User: The target is a DUF6916 family protein from Sphingomonas.

Target sequence: MTEAMVAIERFAPCVGQAFSIGDAPDGPALKLVEASPLTAHGNAVRAPFVLLFQSAHVPMLQQASYRLANPTAGTLDIFLVPVGRDAAGTLYEAVFN

Starting minibinder: SVYFIEEEFLDKILNLSDELSYKELRKLLRELPFYEFSVLVFGELKRKDVEAKEVIKEIIRRIKEKGGKVTEEELVEIMREVVEKFLQ

A model of the two together, with the target as the first chain:
């Protein structure tokens, strides 16, 4: 049984919206800047996709799982990898396969 | 698992301009069957402040040398070897 209802459709309406980290009282907000499908290869159980988040928060979040919440997407644990930055802050990838 | 990547797509990545941003580069890389591994490489390189584009291109060159066909084990070994080369 796959993790129920963790599909790109849960996040696509949230592009442009902020996600909070529920365990930090003054924690960073992460803006969801992209939700994109990935090409499925082999015997994928779920349609794969990626989320790109961005935050100006410093210090940069370490690579780890974070409990993220958004009023539309709800609350879930998401593994974030810091991968780059631009003028708006650090970019974080979350891959769902 | 065995990954098959078309030579034309490998060449497209290898011919990327050095001036492309991370966001532009990722649009191409997310088409790869092993994109999740690429993200882990990016995370490691970001932690070490190493230019990811050249590391990714070297990985792609080695995949092309194998005719675009690599097992998961071969891919992991290629990635390990290339990252070690750039982090020495």
């Amino acid at each position: 049984m796959t993790e129920a209802m963790v599909a790109i459709e849960r996040f696509a309406p949230c592009v442009g919206q902020a996600f909070s980290i529920g365990d930090a009282p003054d924690g960073p907000a992460l803006k969801l800047v992209e939700a994109s499908p990935l090409t499925a290869h082999g015997n994928a159980v779920r349609a794969p996709f990626v989320l790109l988040f961005q935050s100006a928060h410093v210090p940069m979040l370490q690579q780890a799982s974070y409990r993220l919440a958004n009023p539309t997407a709800g609350t879930l644990d998401i593994f974030l990898v810091p991968v780059g930055r631009d003028a708006a802050g650090t970019l974080y990838e979350a891959v769902f396969n | 698992s065995v990954y098959f990547i078309e030579e034309e797509f490998l060449d497209k990545i290898l011919n990327l301009s050095d001036e492309l941003s991370y966001k532009e580069l990722r649009k191409l890389l997310r088409e790869l069957p092993f994109y999740e591994f690429s993200v882990l490489v990016f995370g490691e390189l970001k932690r070490k402040d190493v230019e990811a584009k050249e590391v990714i291109k070297e990985i792609i060159r080695r995949i092309k040398e194998k005719g675009g066909k690599v097992t998961e084990e071969e891919l992991v070994e290629i990635m390990r070897e290339v990252v070690e080369k750039f982090l020495q």

Advisor: Every structure and binding outcome here comes from prediction, and none has been measured.

User: What do K46A, R47Q and V83I do in the first round?

Advisor: Together they outperform the start in silico, and this design becomes the reference. In helix 3, K46 lies against target P82, V83 and G84, while alanine keeps only V83. Q47 rests on target M60, where arginine just grazed Q63. The binder's own position 83 stays off the interface. Elsewhere, R30 gains a salt bridge to target E93 and E31 a backbone hydrogen bond to H41, while Y22 and K23 lose contacts. No single edit can take the credit.

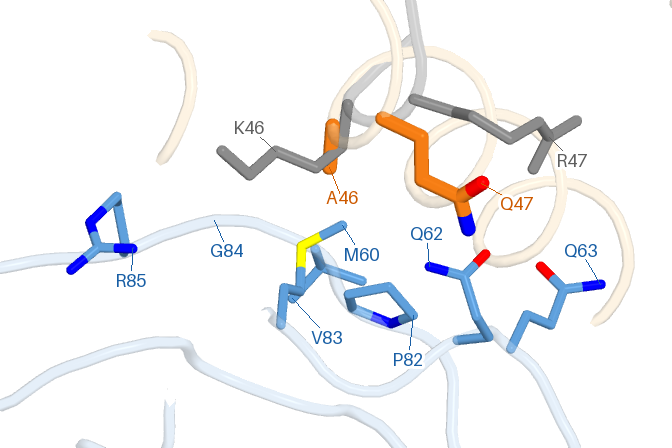
K46A and R47Q near target M60, Q63 and P82 to G84, with old side chains gray, new ones orange and target residues blue. Throughout, dashed lines are the polar contacts of just the one model drawn; the text goes by what most predictions agree on, which may be fewer bonds.

User: What about I56L, in helix 4?

Advisor: It is predicted to bind more weakly. Neither residue contacts the target, yet the binder loses its contacts from E31 and P33 to target H41 and the R30 bridge to E93, while K23 and R26 gain others. Leucine's different branching may shift the binder's internal packing.

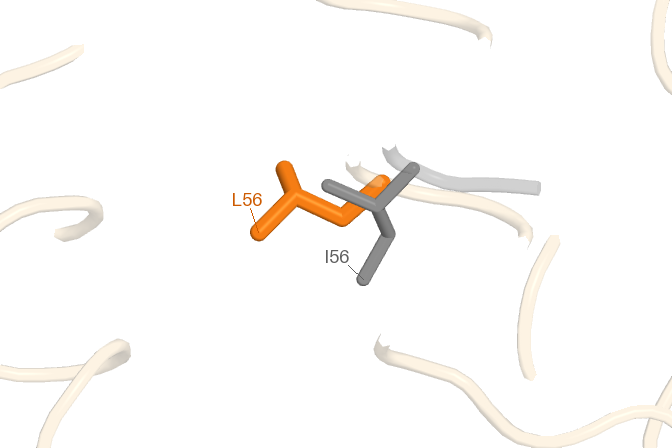
I56L, with the old binder overlaid on the new pose and no target residue nearby.

User: And R26I, E36M and F42Y together?

Advisor: The trio underperforms in silico. In the reference, R26 of helix 2 lies on target V83 and hydrogen-bonds to its backbone, whereas isoleucine sits against E93. M36 touches target L38, V95 and N97 but loses glutamate's hydrogen bond to N97. Y42 only brushes P82, where phenylalanine covered V83. Binder Y35 and V39 also lose packing, outweighing, it seems, new contacts from K23.

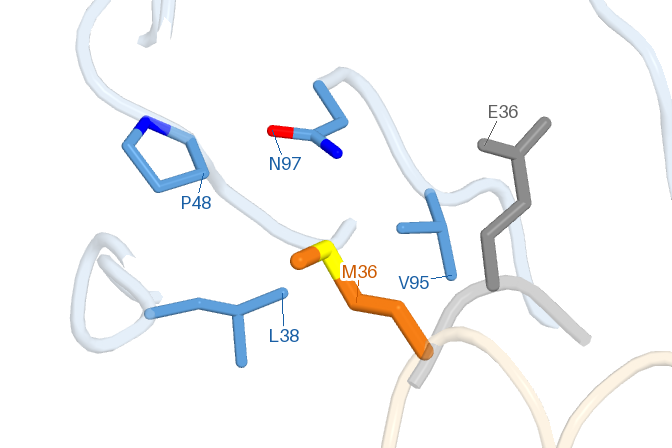
E36M beside target L38, V95 and N97.

User: How do Y22F, R26Y and P33F fare?

Advisor: Predicted binding is far weaker, and the variant has no reliable placement on the target. In the reference, Y22 grazes target V83, R26 bonds to its backbone, and the loop residue P33 leans on H41. Losing arginine's charge or proline's stiffness could matter, but this round cannot separate them.

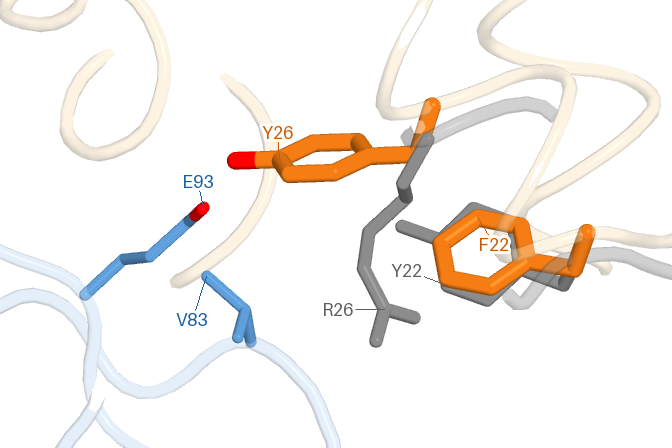
Y22F and R26Y near target V83 and E93, with the variant overlaid on the earlier pose.

User: What happens with V50I, in a binder loop?

Advisor: This one is predicted to bind more tightly and becomes the reference. Neither side chain has a lasting contact with the target, so the interface offers no explanation. The extra carbon may fill space within the binder.

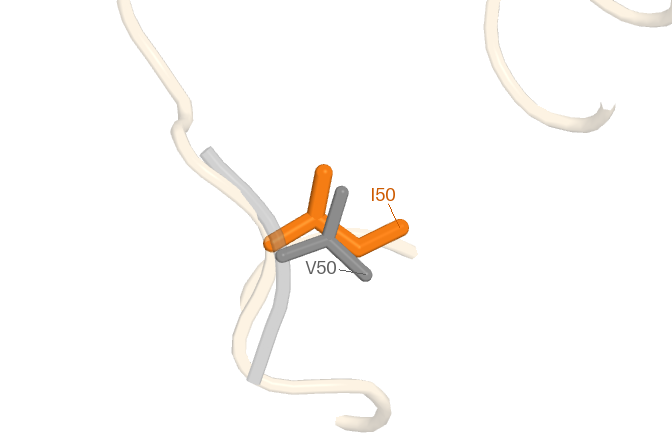
V50I, with no target residue nearby.

User: Next, D18E, E19G and L75I?

Advisor: They underperform by a wide margin in silico, leaving no trustworthy pose. Positions 18 and 19 in helix 1 and 75 in helix 5 are all off the interface in the reference, so the cause may lie in the binder's fold.

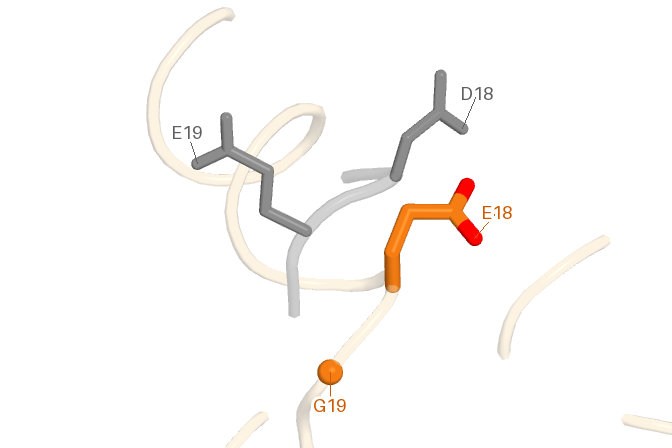
D18E and E19G, with no target residue in range.

User: And D18E alone?

Advisor: The prediction is weaker binding. The side chain keeps its charge and stays clear of the target, but binder E31 loses a hydrogen bond to target T39 and Y35 stops packing against E93. The effect appears indirect.

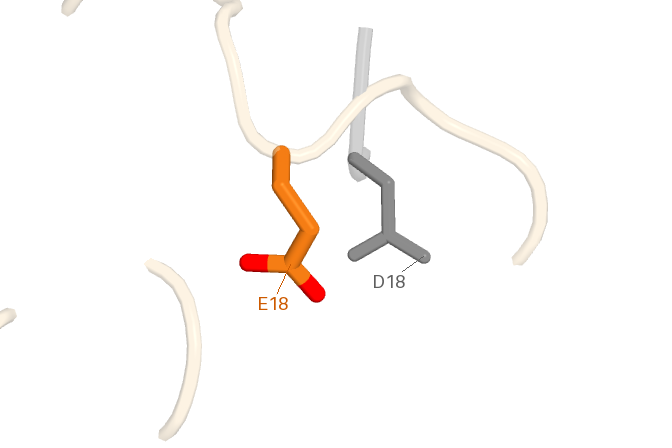
D18E, with the old binder overlaid on the new pose and no target residue close by.

User: What about E19G alone?

Advisor: It is predicted to bind much more weakly, enough that it could account for the triple edit's result. Neither residue touches the target. Glycine makes a backbone flexible and tends to destabilize helices, so it may loosen helix 1.

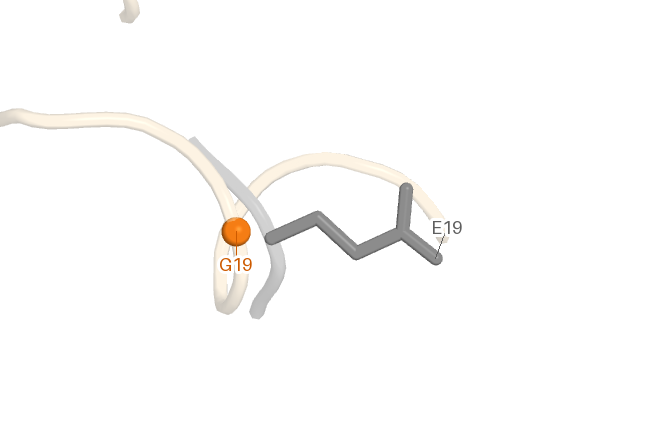
E19G, with no target residue nearby.

User: What comes of R26V, R30L and L32N?

Advisor: In silico the set underperforms heavily, with no dependable pose. Reference R30, in helix 2, forms salt bridges with target E34 and E93 and lies against L38, while R26 holds the V83 backbone. Valine and leucine side chains can make neither kind of polar bond, a likely cost beside these acidic residues. Binder L32 only skims target H41, and its share is unknown.

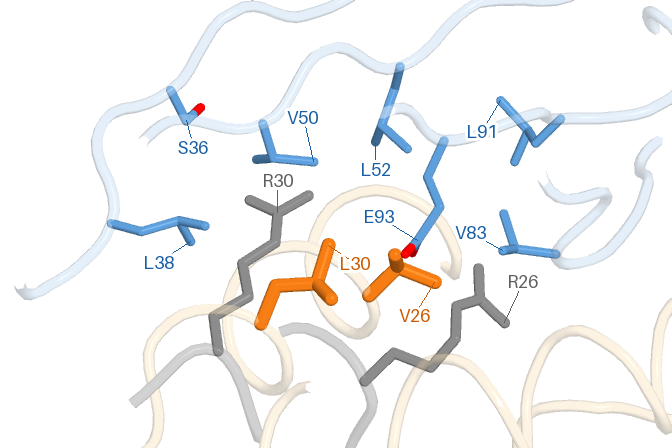
R30L and R26V near target L38, V83 and E93.

User: How does E36N do?

Advisor: Binding is predicted to be weaker. From helix 3, E36 rests on target V95 and hydrogen-bonds to N97, while asparagine hardly reaches either. Neighboring Y35 also loses its packing on target E93. Asparagine is uncharged and one carbon shorter, which may leave it poorly suited to the gap.

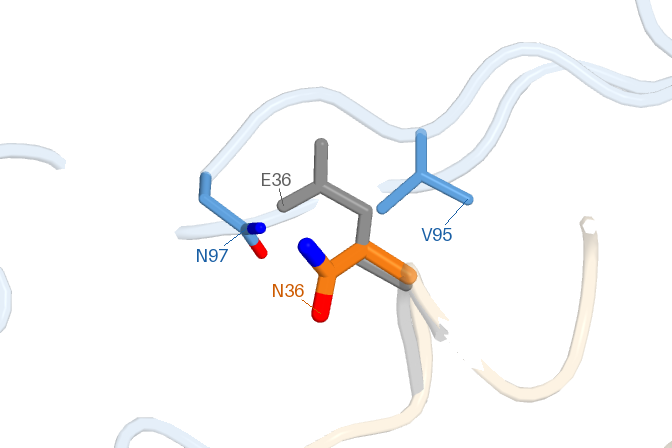
E36N beside target V95 and N97.

User: And I50V, A52P and K53Y?

Advisor: This combination underperforms the reference in silico. None of the three contacts the target, but binder R26 lets go of target V83, and Y22 moves onto V83 and E93. Undoing the favorable V50I probably contributes, and proline might also alter helix 4.

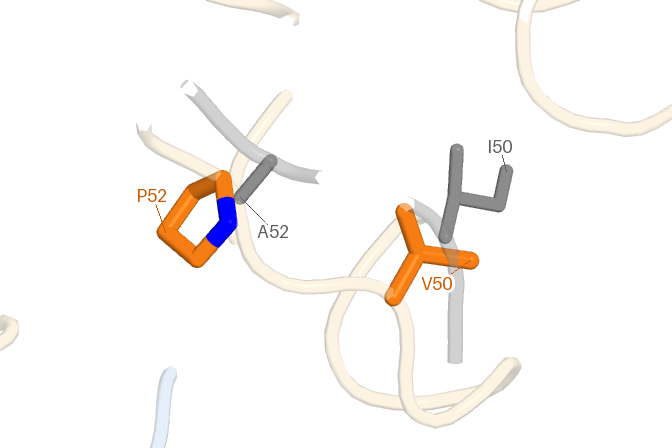
I50V and A52P, with no target residue in range.

User: What do E31D, E36K and L40V give?

Advisor: They give much weaker predicted binding, and the pose becomes uncertain. In the reference, E31 hydrogen-bonds to target T39 and, through a backbone bond, to H41. Aspartate may be too short for T39, and lysine cannot accept a hydrogen bond from N97 as E36 could. Binder L40 sits at the fringe of target Q63, F79 and V81. Any of the three may be responsible.

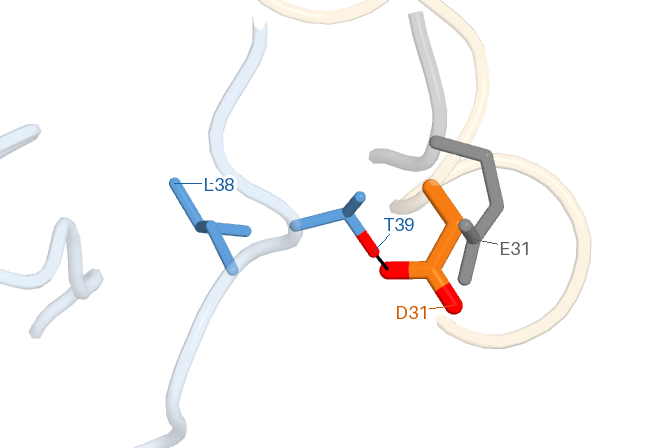
E31D beside target L38 and T39.

User: What about R26H?

Advisor: It is predicted to bind far more weakly, without settling into a credible pose. Histidine is shorter than arginine and mostly neutral, so it may neither reach the target V83 backbone nor complement the charge of nearby E93.

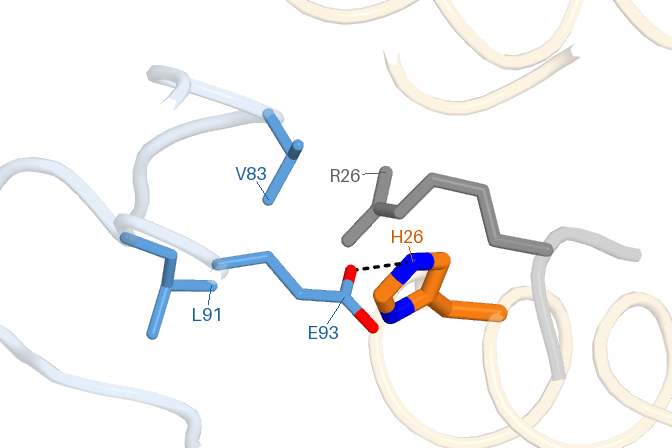
R26H near target V83, L91 and E93.

User: And R30N?

Advisor: Asparagine underperforms sharply in silico, and no convincing complex forms. It has no charge to pair with target E34 and E93, and little length to lay against L38. Together with the earlier set containing R30L, this suggests the position needs a long, positive side chain.

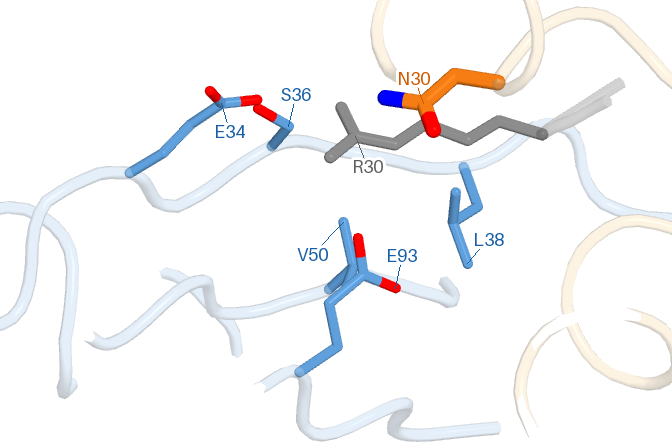
R30N among target E34, L38 and E93.

User: What does Y35R do in helix 3?

Advisor: The variant is predicted to bind much more weakly, with no reliable pose. Y35 packs against target L38, E93 and V95 and hydrogen-bonds to E93. Arginine could in principle pair with that glutamate, but probably cannot replace a flat ring on the nonpolar surface of L38 and V95.

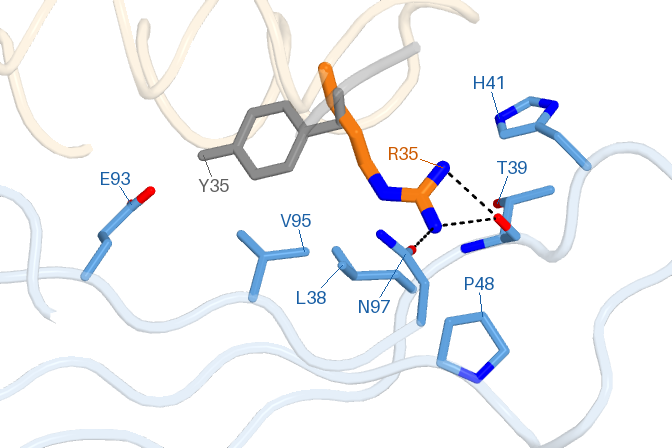
Y35R among target L38, E93 and V95.

User: And S38F, in the same helix?

Advisor: It outperforms the reference in silico and takes its place. Neither serine nor phenylalanine contacts the target steadily, so the reason is unclear. The ring may pack within the binder and brace helix 3.

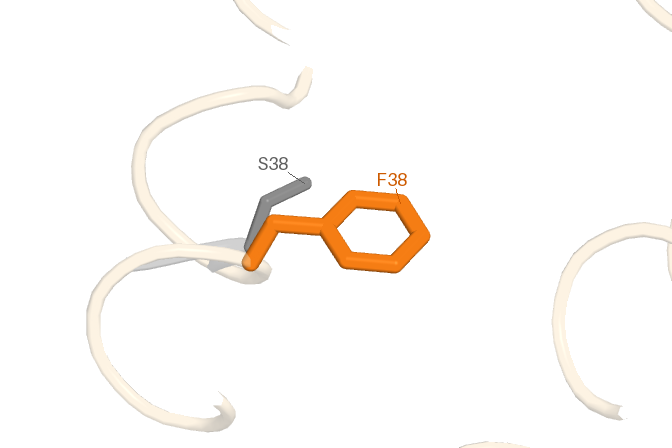
S38F, with no target residue nearby.

User: How about K85R?

Advisor: Predicted binding is about the same, so the reference stays. The edit exchanges one positive side chain for another in helix 5, off the interface.

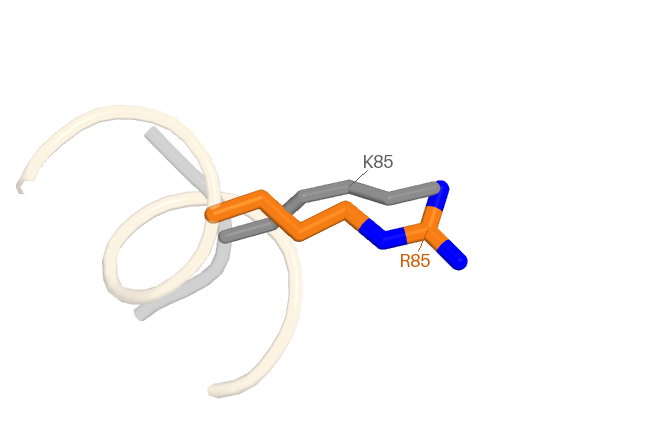
K85R, with no target residue close by.

User: And E73K?

Advisor: It performs on a par with the reference in silico and is not kept. This helix 5 position makes no lasting target contact, which may be why it tolerates a reversed charge.

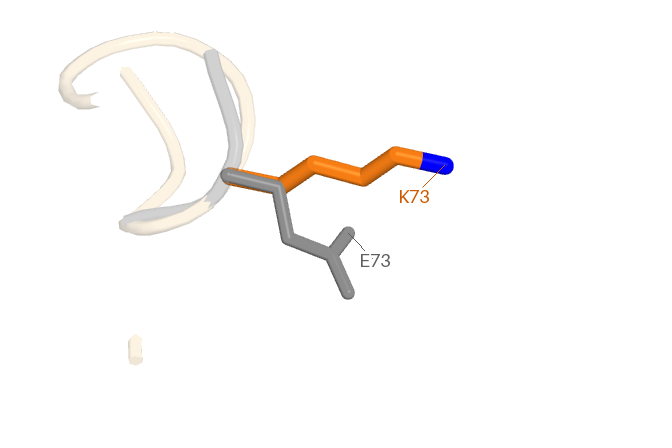
E73K, with no target residue in range.

User: What does R26Y do by itself?

Advisor: It is predicted to bind far more weakly. Yet tyrosine keeps both the packing on target V83 and the backbone hydrogen bond, and binder R30 gains a salt bridge to E93, so the contacts do not explain the drop. Isoleucine, valine, histidine and tyrosine all lack arginine's full positive charge, which may matter near target E93.

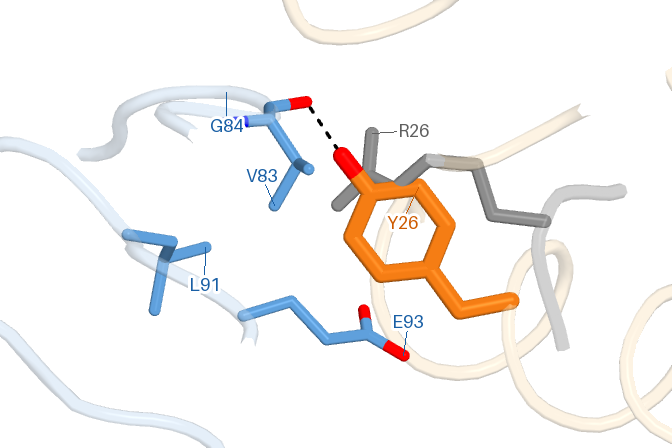
R26Y near target V83, G84, L91 and E93.

User: Which design is best overall?

Advisor: It is the one carrying K46A, R47Q, V50I, V83I and S38F, which is predicted to bind far more tightly than the start, with a confidently modelled interface.

Final sequence: SVYFIEEEFLDKILNLSDELSYKELRKLLRELPFYEFFVLVFGELAQKDIEAKEVIKEIIRRIKEKGGKVTEEELVEIMREVIEKFLQ

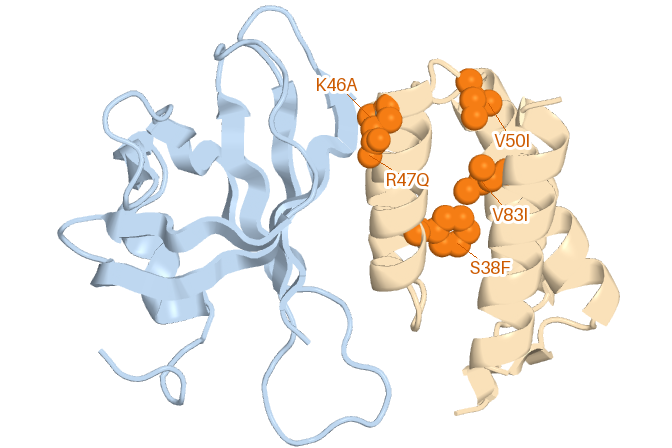
The final complex, with the target pale blue, the binder pale orange and the side chains that differ from the start as orange spheres.

User: What does this target want from a binder?

Advisor: The predictions favor helices 2 and 3 laid across the target's strands, combining charge with nonpolar packing. Helix 2 supplies long, positive side chains: R26 at target V83 and its backbone, and R30 at E34 and L38. Helix 3 supplies the Y35 ring, which covers target L38 and V95 and hydrogen-bonds to E93, and E36, long enough to reach N97. Nonpolar V39 sits on target V81, E93 and V95, and F42 on V83, while E31 and P33 meet H41, though none of these four binder positions is tested alone.

Away from the interface, the predictions favor larger nonpolar residues at binder positions 38 and 50. They disfavor replacing either arginine, trading the Y35 ring for a charge, shortening E36 to asparagine, or putting glycine at 19 in helix 1, and they count even mild edits such as I56L and D18E as setbacks.